User: The target is immunity protein 8 of a Bradyrhizobium polymorphic toxin system: MNNKPTVARVPQVESMANFKITLARIEMISPNERGEDMGLTFRFDRDQTSFTLPIFLNSREFDDTEMVKVARSKLHDAFKQLYSQCEDWQLSDDERRELARLNVRPNTLVP

The starting binder is a nanobody: QVQLQESGGGLEQPGGSLRLSCATSGVDISNYLLGWYRQAPGKQRELVATFNLEGEANYADFVEGRFTISRDNAKNTVYLQMNGLRPEDTAVYYCHALELDSYTLDADGYWGQGTQVTVSS

Predicted structure:
């Protein structure tokens, strides 16, 4: 007898799935003034979120066989810093509810 | 389970040519970032050429247009055409395949046993 439908909520939540991480490209380039001569381009995919990030390395600072490990470490450091910088960008639950209330269209209203 | 086997090395004179092959098994190489490395005596292993997911090749500066990486997906084989060989190209050449579809991305990949290239007068 308890078959009462749950009230539907406006979908605003992105997927919680892990990112698929792909190393799309390794490029050996002419050294710049800082000696960076190697570029690794990573692609990150999750549901409808996708982006790429290039990481540039100076190959004189490591064994070429370690380039992916070094690049992953630089990515980790960058993500950690960005997370810290974006910390205030989160919406509170109250803010999410208020935005949802303002944007709900009355689906049952007919002229 | 993934296996890489290089062949085609040998002794050449300066200016000569060699074609290296890397036969792969246990993988579809179209899903891997492919590369050739070399290691000369007393030196660390260094990247020579790469082949990205979009089929674009990239080369170390020391190649100076003399080498060409290519692949034949039907044969699961990667090649390195080496022209204009020089004594400084003397090294063991290794094929490398890096798995790309990973939530944790393995940094080590798979290596072949290597093939010796010797360039001498």
């Amino acid at each position: 007898m308890n078959n009462k439908p749950t009230v539907a909520r406006v979908p605003q939540v992105e997927s919680m799935a892990n990112f698929k991480i792909t190393l799309a490209r390794i490029e050996m380039i002419s050294p710049n003034e800082r000696g960076e001569d190697m570029g690794l381009t990573f692609r990150f995919d999750r549901d409808q979120t996708s982006f790429t990030l290039p990481i540039f390395l100076n190959s004189r600072e490591f064994d070429d066989t370690e380039m992916v490990k070094v690049a992953r470490s630089k990515l980790h450091d960058a993500f950690k810093q960005l997370y810290s910088q974006c910390e205030d960008w989160q919406l509170s639950d109250d803010e999410r509810r208020e935005l949802a209330r303002l944007n709900v269209r009355p689906n049952t209203l007919v002229p | 389970q993934v296996q890489l086997q290089e062949s085609g090395g040998g002794l050449e004179q300066p200016g000569g040519s060699l074609r290296l092959s890397c036969a792969t098994s246990g993988v579809d190489i179209s899903n891997y970032l492919l590369g050739w490395y070399r290691q000369a005596p007393g030196k660390q292993r260094e990247l020579v050429a790469t082949f990205n997911l979009e089929g674009e090749a990239n080369y170390a500066d020391f190649v100076e247009g003399r080498f060409t990486i290519s692949r034949d997906n039907a044969k699961n084989t990667v090649y390195l055409q080496m022209n204009g060989l020089r004594p400084e190209d003397t090294a063991v050449y290794y094929c490398h395949a890096l798995e790309l579809d990973s939530y944790t991305l393995d940094a080590d990949g798979y290596w072949g046993q290597g093939t010796q290239v010797t360039v001498s007068s």

Where do they meet?

Advisor: The binder's CDR loops lie along the target's strand residues Lys20 to Met28, while its framework and part of CDR3 cover the helical stretch from Asp64 to Arg72. Numbering is sequential along each chain, without an antibody scheme. All structures and outcomes here come from computation rather than experiment.

User: Does the binder lose affinity with phenylalanine in place of Leu33 and lysine in place of Glu56?

Advisor: Yes, it is predicted to lose affinity. In CDR1, Leu33 rests on the target's Leu23 and Ile26. Phenylalanine also reaches Arg25, but the binder's Thr50 loses its hydrogen bond to the target's Ile26 backbone, perhaps through crowding. Position 56 has little contact either way. The starting design remains the baseline.

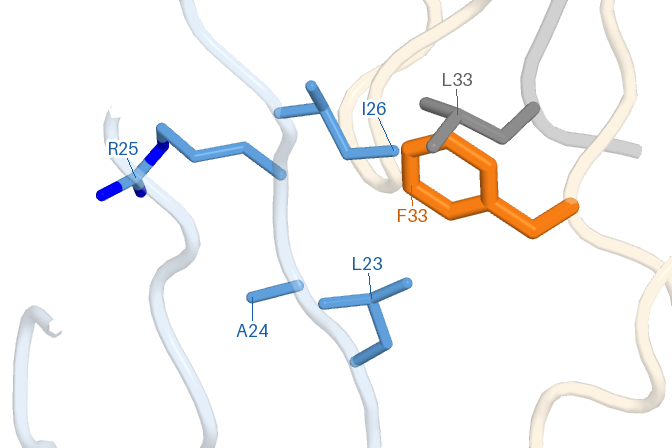
Phenylalanine in place of Leu33 near Leu23, Arg25 and Ile26, with the old side chain gray, the new one orange and target residues blue. Only one of the repeated predictions is pictured each time, with dashes for its possible hydrogen bonds; only those that persist from model to model count as bonds in the text.

User: Does tyrosine in place of Thr50 make the binder less effective?

Advisor: Yes, less effective in the model. The small CDR2 threonine both touches the target's Ile26 and bonds to its backbone. Tyrosine reaches the target's Met67 but gives up that bond, and framework residues Tyr37 and Leu47 lose contact with the target's Met67 and Met28, respectively. The ring seems too large here.

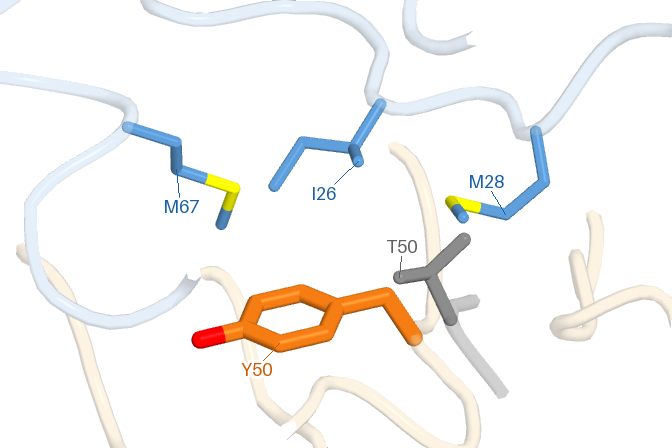
Tyrosine in place of Thr50, with the target's Ile26, Met28 and Met67.

User: Is it an upgrade to put methionine in place of Leu53, aspartate in place of Glu54, aspartate in place of Tyr103 and valine in place of Leu105?

Advisor: Yes, a predicted upgrade, and the new baseline. In CDR2, Met53 adds a backbone hydrogen bond with the target's Ala24, Asp54 forms a salt bridge with Arg25, which glutamate only grazed, and Asn52 now bonds to the target's Ile26 backbone. In CDR3, Val105 adds the target's Ile21 and Thr22 to its contacts with Leu23 and Phe42, while Asp103 gives up tyrosine's packing on Asn18 to Lys20. No single substitution can take the credit.

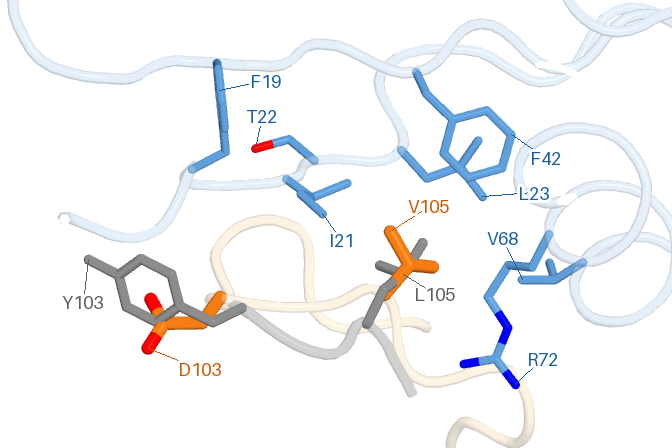
Valine in place of Leu105 and aspartate in place of Tyr103, with the target's Phe19, Ile21, Leu23 and Phe42.

User: Does the variant with leucine in place of Asn52 lose affinity?

Advisor: Yes, predicted affinity falls sharply, and no reliable bound arrangement emerges. Asparagine lies against the target's Arg25 and bonds to the Ile26 backbone. Leucine is similar in size but has no polar group, which suggests that bond matters.

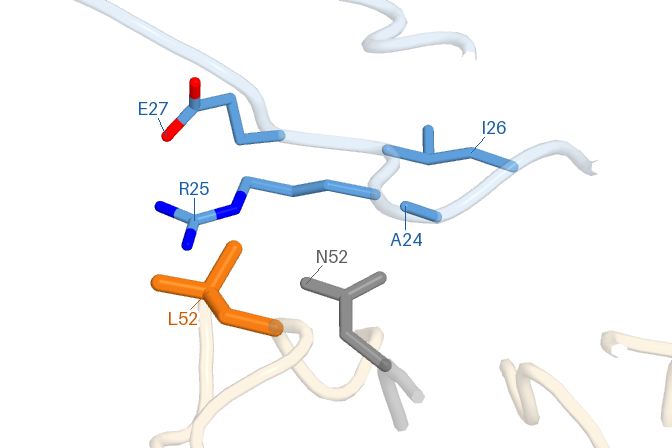
Leucine in place of Asn52, beside the target's Arg25 and Ile26.

User: Is the binder less effective with phenylalanine in place of Leu33 and arginine in place of Leu100?

Advisor: Yes, it is expected to bind less well. The ring spreads across the target's Leu23 to Ile26, and the binder's Thr50 again loses its bond. In CDR3, arginine only brushes the target's Thr22, where leucine packed, and the binder's Asp101 loses its salt bridge to the target's Lys20. Either substitution could be responsible.

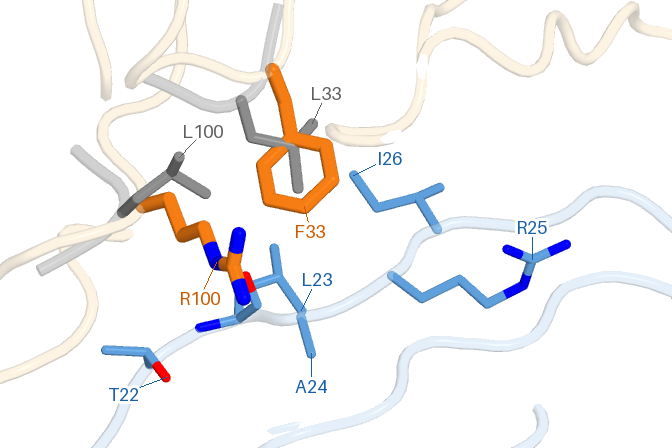
Phenylalanine in place of Leu33 and arginine in place of Leu100, along the target's Thr22 to Ile26.

User: Is tyrosine in place of Leu33, with glutamate in place of Asp54, an upgrade?

Advisor: No, a large predicted downgrade. Tyrosine bonds to the target's Ile26 backbone, but the binder's Thr50 and Asn52 both stop doing so. Glutamate, despite having the same charge as aspartate, loses the salt bridge to the target's Arg25, so side-chain length may matter.

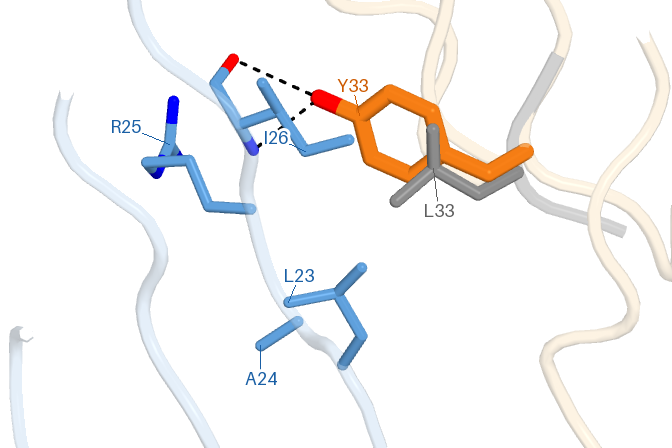
Tyrosine in place of Leu33, near the target's Leu23, Arg25 and Ile26.

User: Does methionine in place of Leu98 cost affinity?

Advisor: No, predicted affinity is roughly preserved. This CDR3 residue switches from the target's Leu23 to Val68, apparently an even trade of hydrophobic contacts. The baseline keeps leucine.

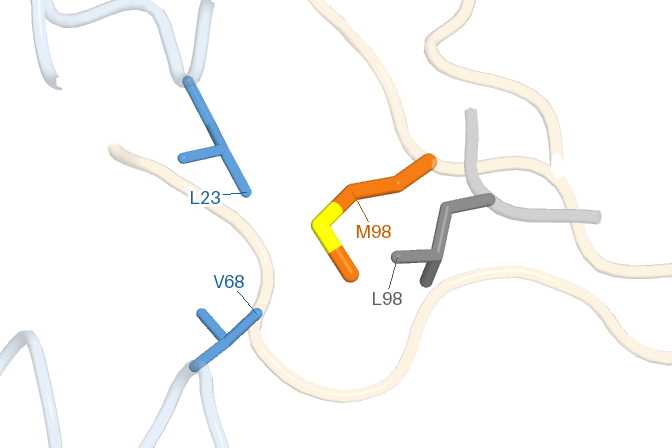
Methionine in place of Leu98, with the target's Leu23 and Val68.

User: Is binding less effective with glycine in place of Asp54, arginine in place of Asn58, aspartate in place of Tyr59 and threonine in place of Asp101?

Advisor: Yes, far less effective by prediction. The salt bridges to the target's Arg25 and Lys20 both disappear. In CDR2, Asn58 had lain against the target's Glu27 and Met28 and bonded to the Met28 backbone. Arginine loses all that and brings positive charge near Arg25, probably causing repulsion. Position 59 stays peripheral.

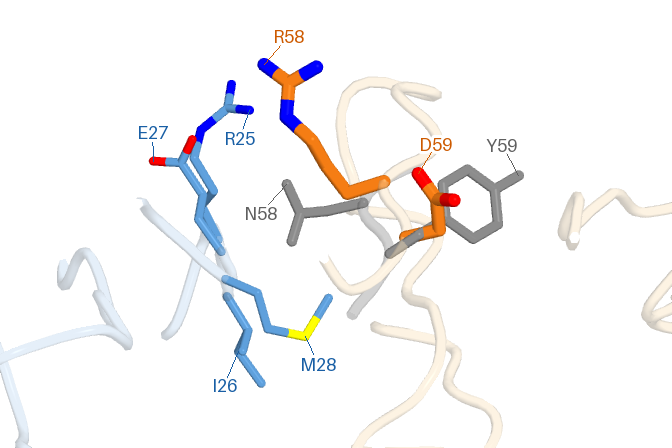
Arginine in place of Asn58 and aspartate in place of Tyr59, near the target's Arg25, Glu27 and Met28.

User: Do we get an upgrade from phenylalanine in place of Leu33, serine in place of Asn52, leucine in place of Glu99 and serine in place of Gly109?

Advisor: No, a steep predicted downgrade, with no trustworthy docking. The binder's Glu99 and Gly109 had no lasting target contact, so suspicion falls on positions 33 and 52, which both engaged the target's Ile26. An effect on CDR3's shape is also possible.

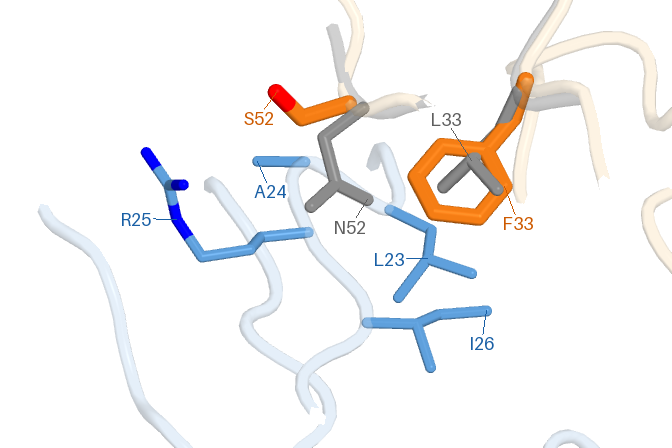
Phenylalanine in place of Leu33 and serine in place of Asn52, by the target's Leu23 to Ile26.

User: Is affinity lost with tyrosine in place of Leu33, proline in place of Met53, tyrosine in place of Asp103 and leucine in place of Val105?

Advisor: Yes, the predicted loss is large. Tyr33 again bonds to the target's Ile26 backbone while Thr50 lets go. Proline, which lacks a backbone NH, loses the bond with the target's Ala24. Leu105 no longer packs against the target's Ile21 to Leu23, and Tyr103 gains only Asn18.

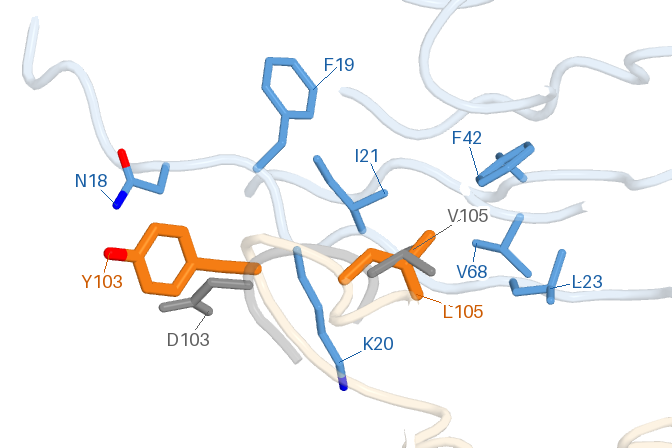
Leucine in place of Val105 and tyrosine in place of Asp103, with the target's Asn18, Ile21, Leu23 and Phe42.

User: Does aspartate in place of Asn58, with glycine in place of Asp103, make the binder less effective?

Advisor: No, about equally effective in the model. Asp58 gains a salt bridge with the target's Arg25, but loses the Met28 bond and sits near the negative Glu27. Gly103 adds a backbone bond with the target's Ile21. Gains and losses seem to cancel, and the baseline stands.

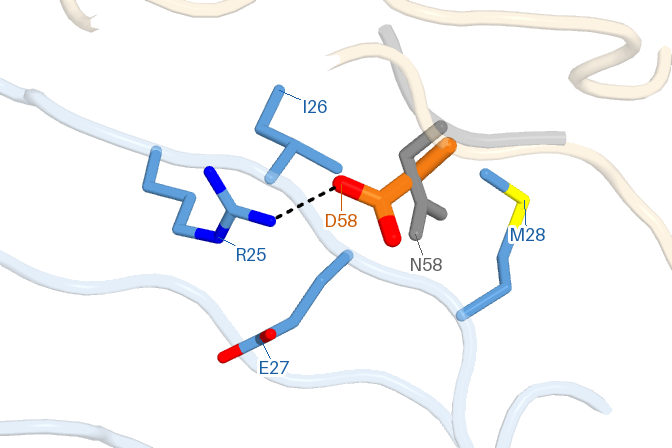
Aspartate in place of Asn58, with the target's Arg25, Glu27 and Met28.

User: Is isoleucine in place of Leu100, with phenylalanine in place of Ser102, an upgrade?

Advisor: No, more of a predicted sidegrade, so neither is kept. Isoleucine still touches the target's Thr22. Phe102 retains the backbone bond with the target's Ile21 and adds packing there, and the binder's Asp108 pairs with the target's Lys69. However, the binder's Val105 loses contact with the target's Ile21, Leu23 and Phe42.

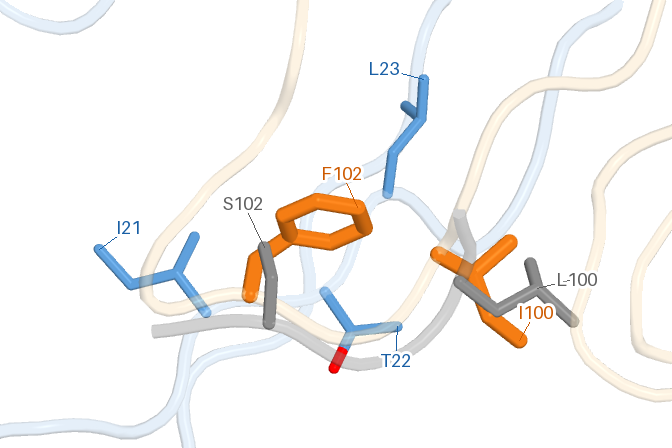
Phenylalanine in place of Ser102 and isoleucine in place of Leu100, along the target's Ile21 to Leu23.

User: Does the variant with serine in place of Asn52 and tyrosine in place of Asp101 lose affinity?

Advisor: Yes, modelled affinity drops. Serine still touches the target's Arg25 but seems too short to bond to Ile26. Tyrosine lies against the target's Lys20 and Thr22, with no charge to sustain the salt bridge. Either loss could contribute.

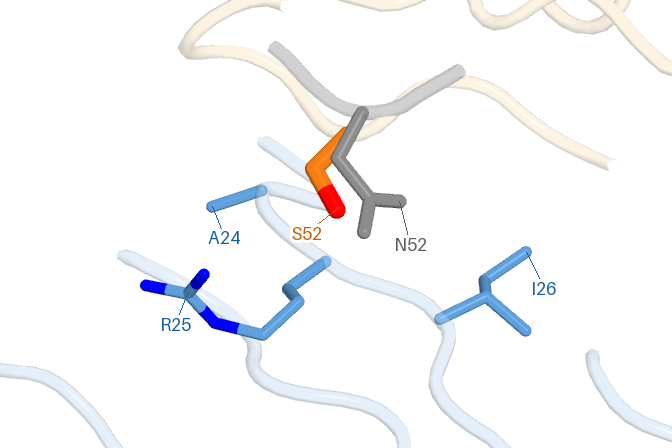
Serine in place of Asn52, near the target's Arg25 and Ile26.

User: Is the binder less effective with valine in place of Asn52, valine in place of Leu98, leucine in place of Asp101 and lysine in place of Thr104?

Advisor: Yes, it is predicted to be much less effective, and no convincing complex forms. Valine, like leucine, cannot supply Asn52's bond to the target's Ile26, and Leu101 cannot pair with the target's Lys20. The share of the other two CDR3 substitutions is unknown.

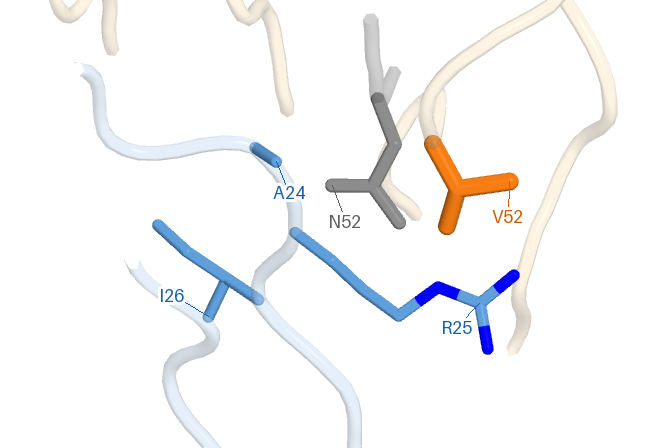
Valine in place of Asn52, by the target's Ala24 to Ile26.

User: Is serine in place of Tyr32 an upgrade?

Advisor: Yes, a computed upgrade, which becomes the baseline. Neither residue at this CDR1 position holds a steady contact with the target. The target's Leu23 simply changes partners, from the binder's Val105 to Leu100, so the contacts do not explain the gain.

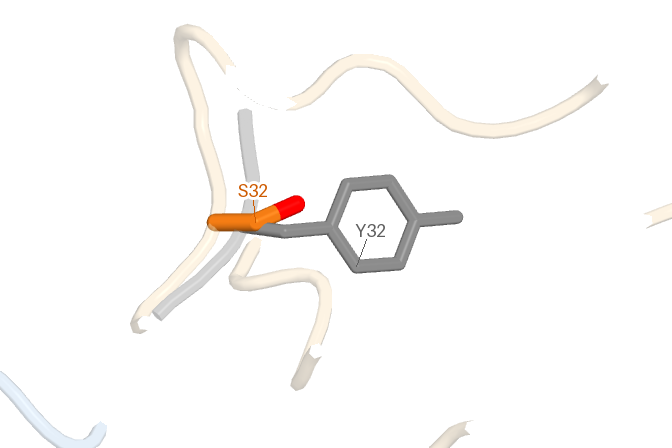
Serine in place of Tyr32, with no target residue near enough to draw.

User: Is affinity lost with serine in place of Ala57 and phenylalanine in place of Leu100?

Advisor: No, predicted affinity rises, and both join the baseline. Phe100 keeps contact with the target's Thr22 and leaves Leu23, which the binder's Val105 regains. The binder's Met53 now reaches Thr22 too. Ser57, in CDR2, makes no lasting contact. Closer packing along the strand may explain the gain, though neither substitution is tested alone.

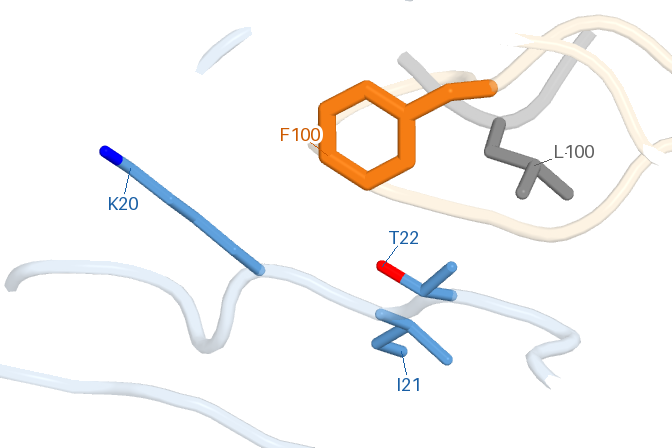
Phenylalanine in place of Leu100 near the target's Lys20 to Thr22, with the old binder laid onto the new pose.

User: Is binding less effective with tyrosine in place of Phe100, proline in place of Asp106, lysine in place of Asp108 and isoleucine in place of Tyr110?

Advisor: No, it is predicted to be about as effective, so the baseline stays. Tyrosine rests on the target's Thr22 as phenylalanine did. The other three CDR3 positions have little or no target contact, which probably explains the tolerance.

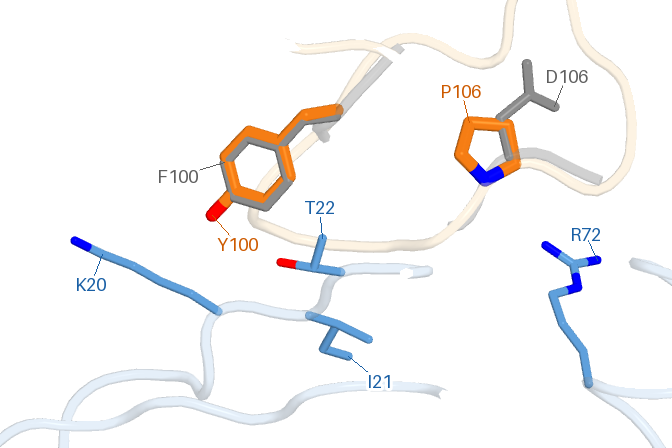
Tyrosine in place of Phe100 and proline in place of Asp106, with the target's Thr22 and Arg72.

User: Which candidate is best overall?

Advisor: The one carrying Ser32, Met53, Asp54, Ser57, Phe100, Asp103 and Val105. It is predicted to bind far better than the starting design, with moderate confidence in the modelled interface.

Its sequence is: QVQLQESGGGLEQPGGSLRLSCATSGVDISNSLLGWYRQAPGKQRELVATFNMDGESNYADFVEGRFTISRDNAKNTVYLQMNGLRPEDTAVYYCHALEFDSDTVDADGYWGQGTQVTVSS

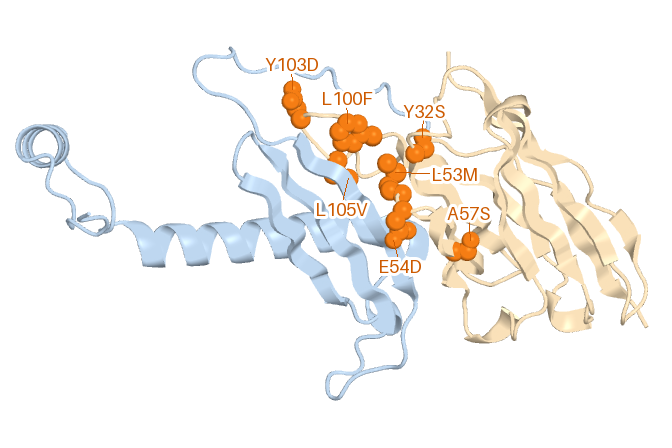
The final complex, with the target pale blue, the binder pale orange and side chains that differ from the start as orange spheres.

User: What does this target want from a binder?

Advisor: The predictions favor hydrogen bonds to the backbone of the target's strand. The binder's Thr50 and Asn52 bond to Ile26, and Asn58 to Met28, so compact polar side chains suit those positions. Binder positions 53 and 102 use their own backbones to pair with the target's Ala24 and Ile21, and a short acidic residue at 54 meets the target's Arg25.

Hydrophobic packing surrounds those bonds, with leucine at 33, leucine or methionine at 98, an aromatic ring at 100 and valine at 105. Framework residues Tyr37, Leu47 and Trp111 cover the target's helix. Serine is favored over tyrosine at 32, for unclear reasons.

The predictions weigh against tyrosine at 50 and leucine at 52. From combined substitutions only, they also discourage other replacements of Asn52, proline at 53, arginine at 58 or 100, removing the charge at 101, and aromatic rings at 33, which repeatedly coincide with the loss of Thr50's bond.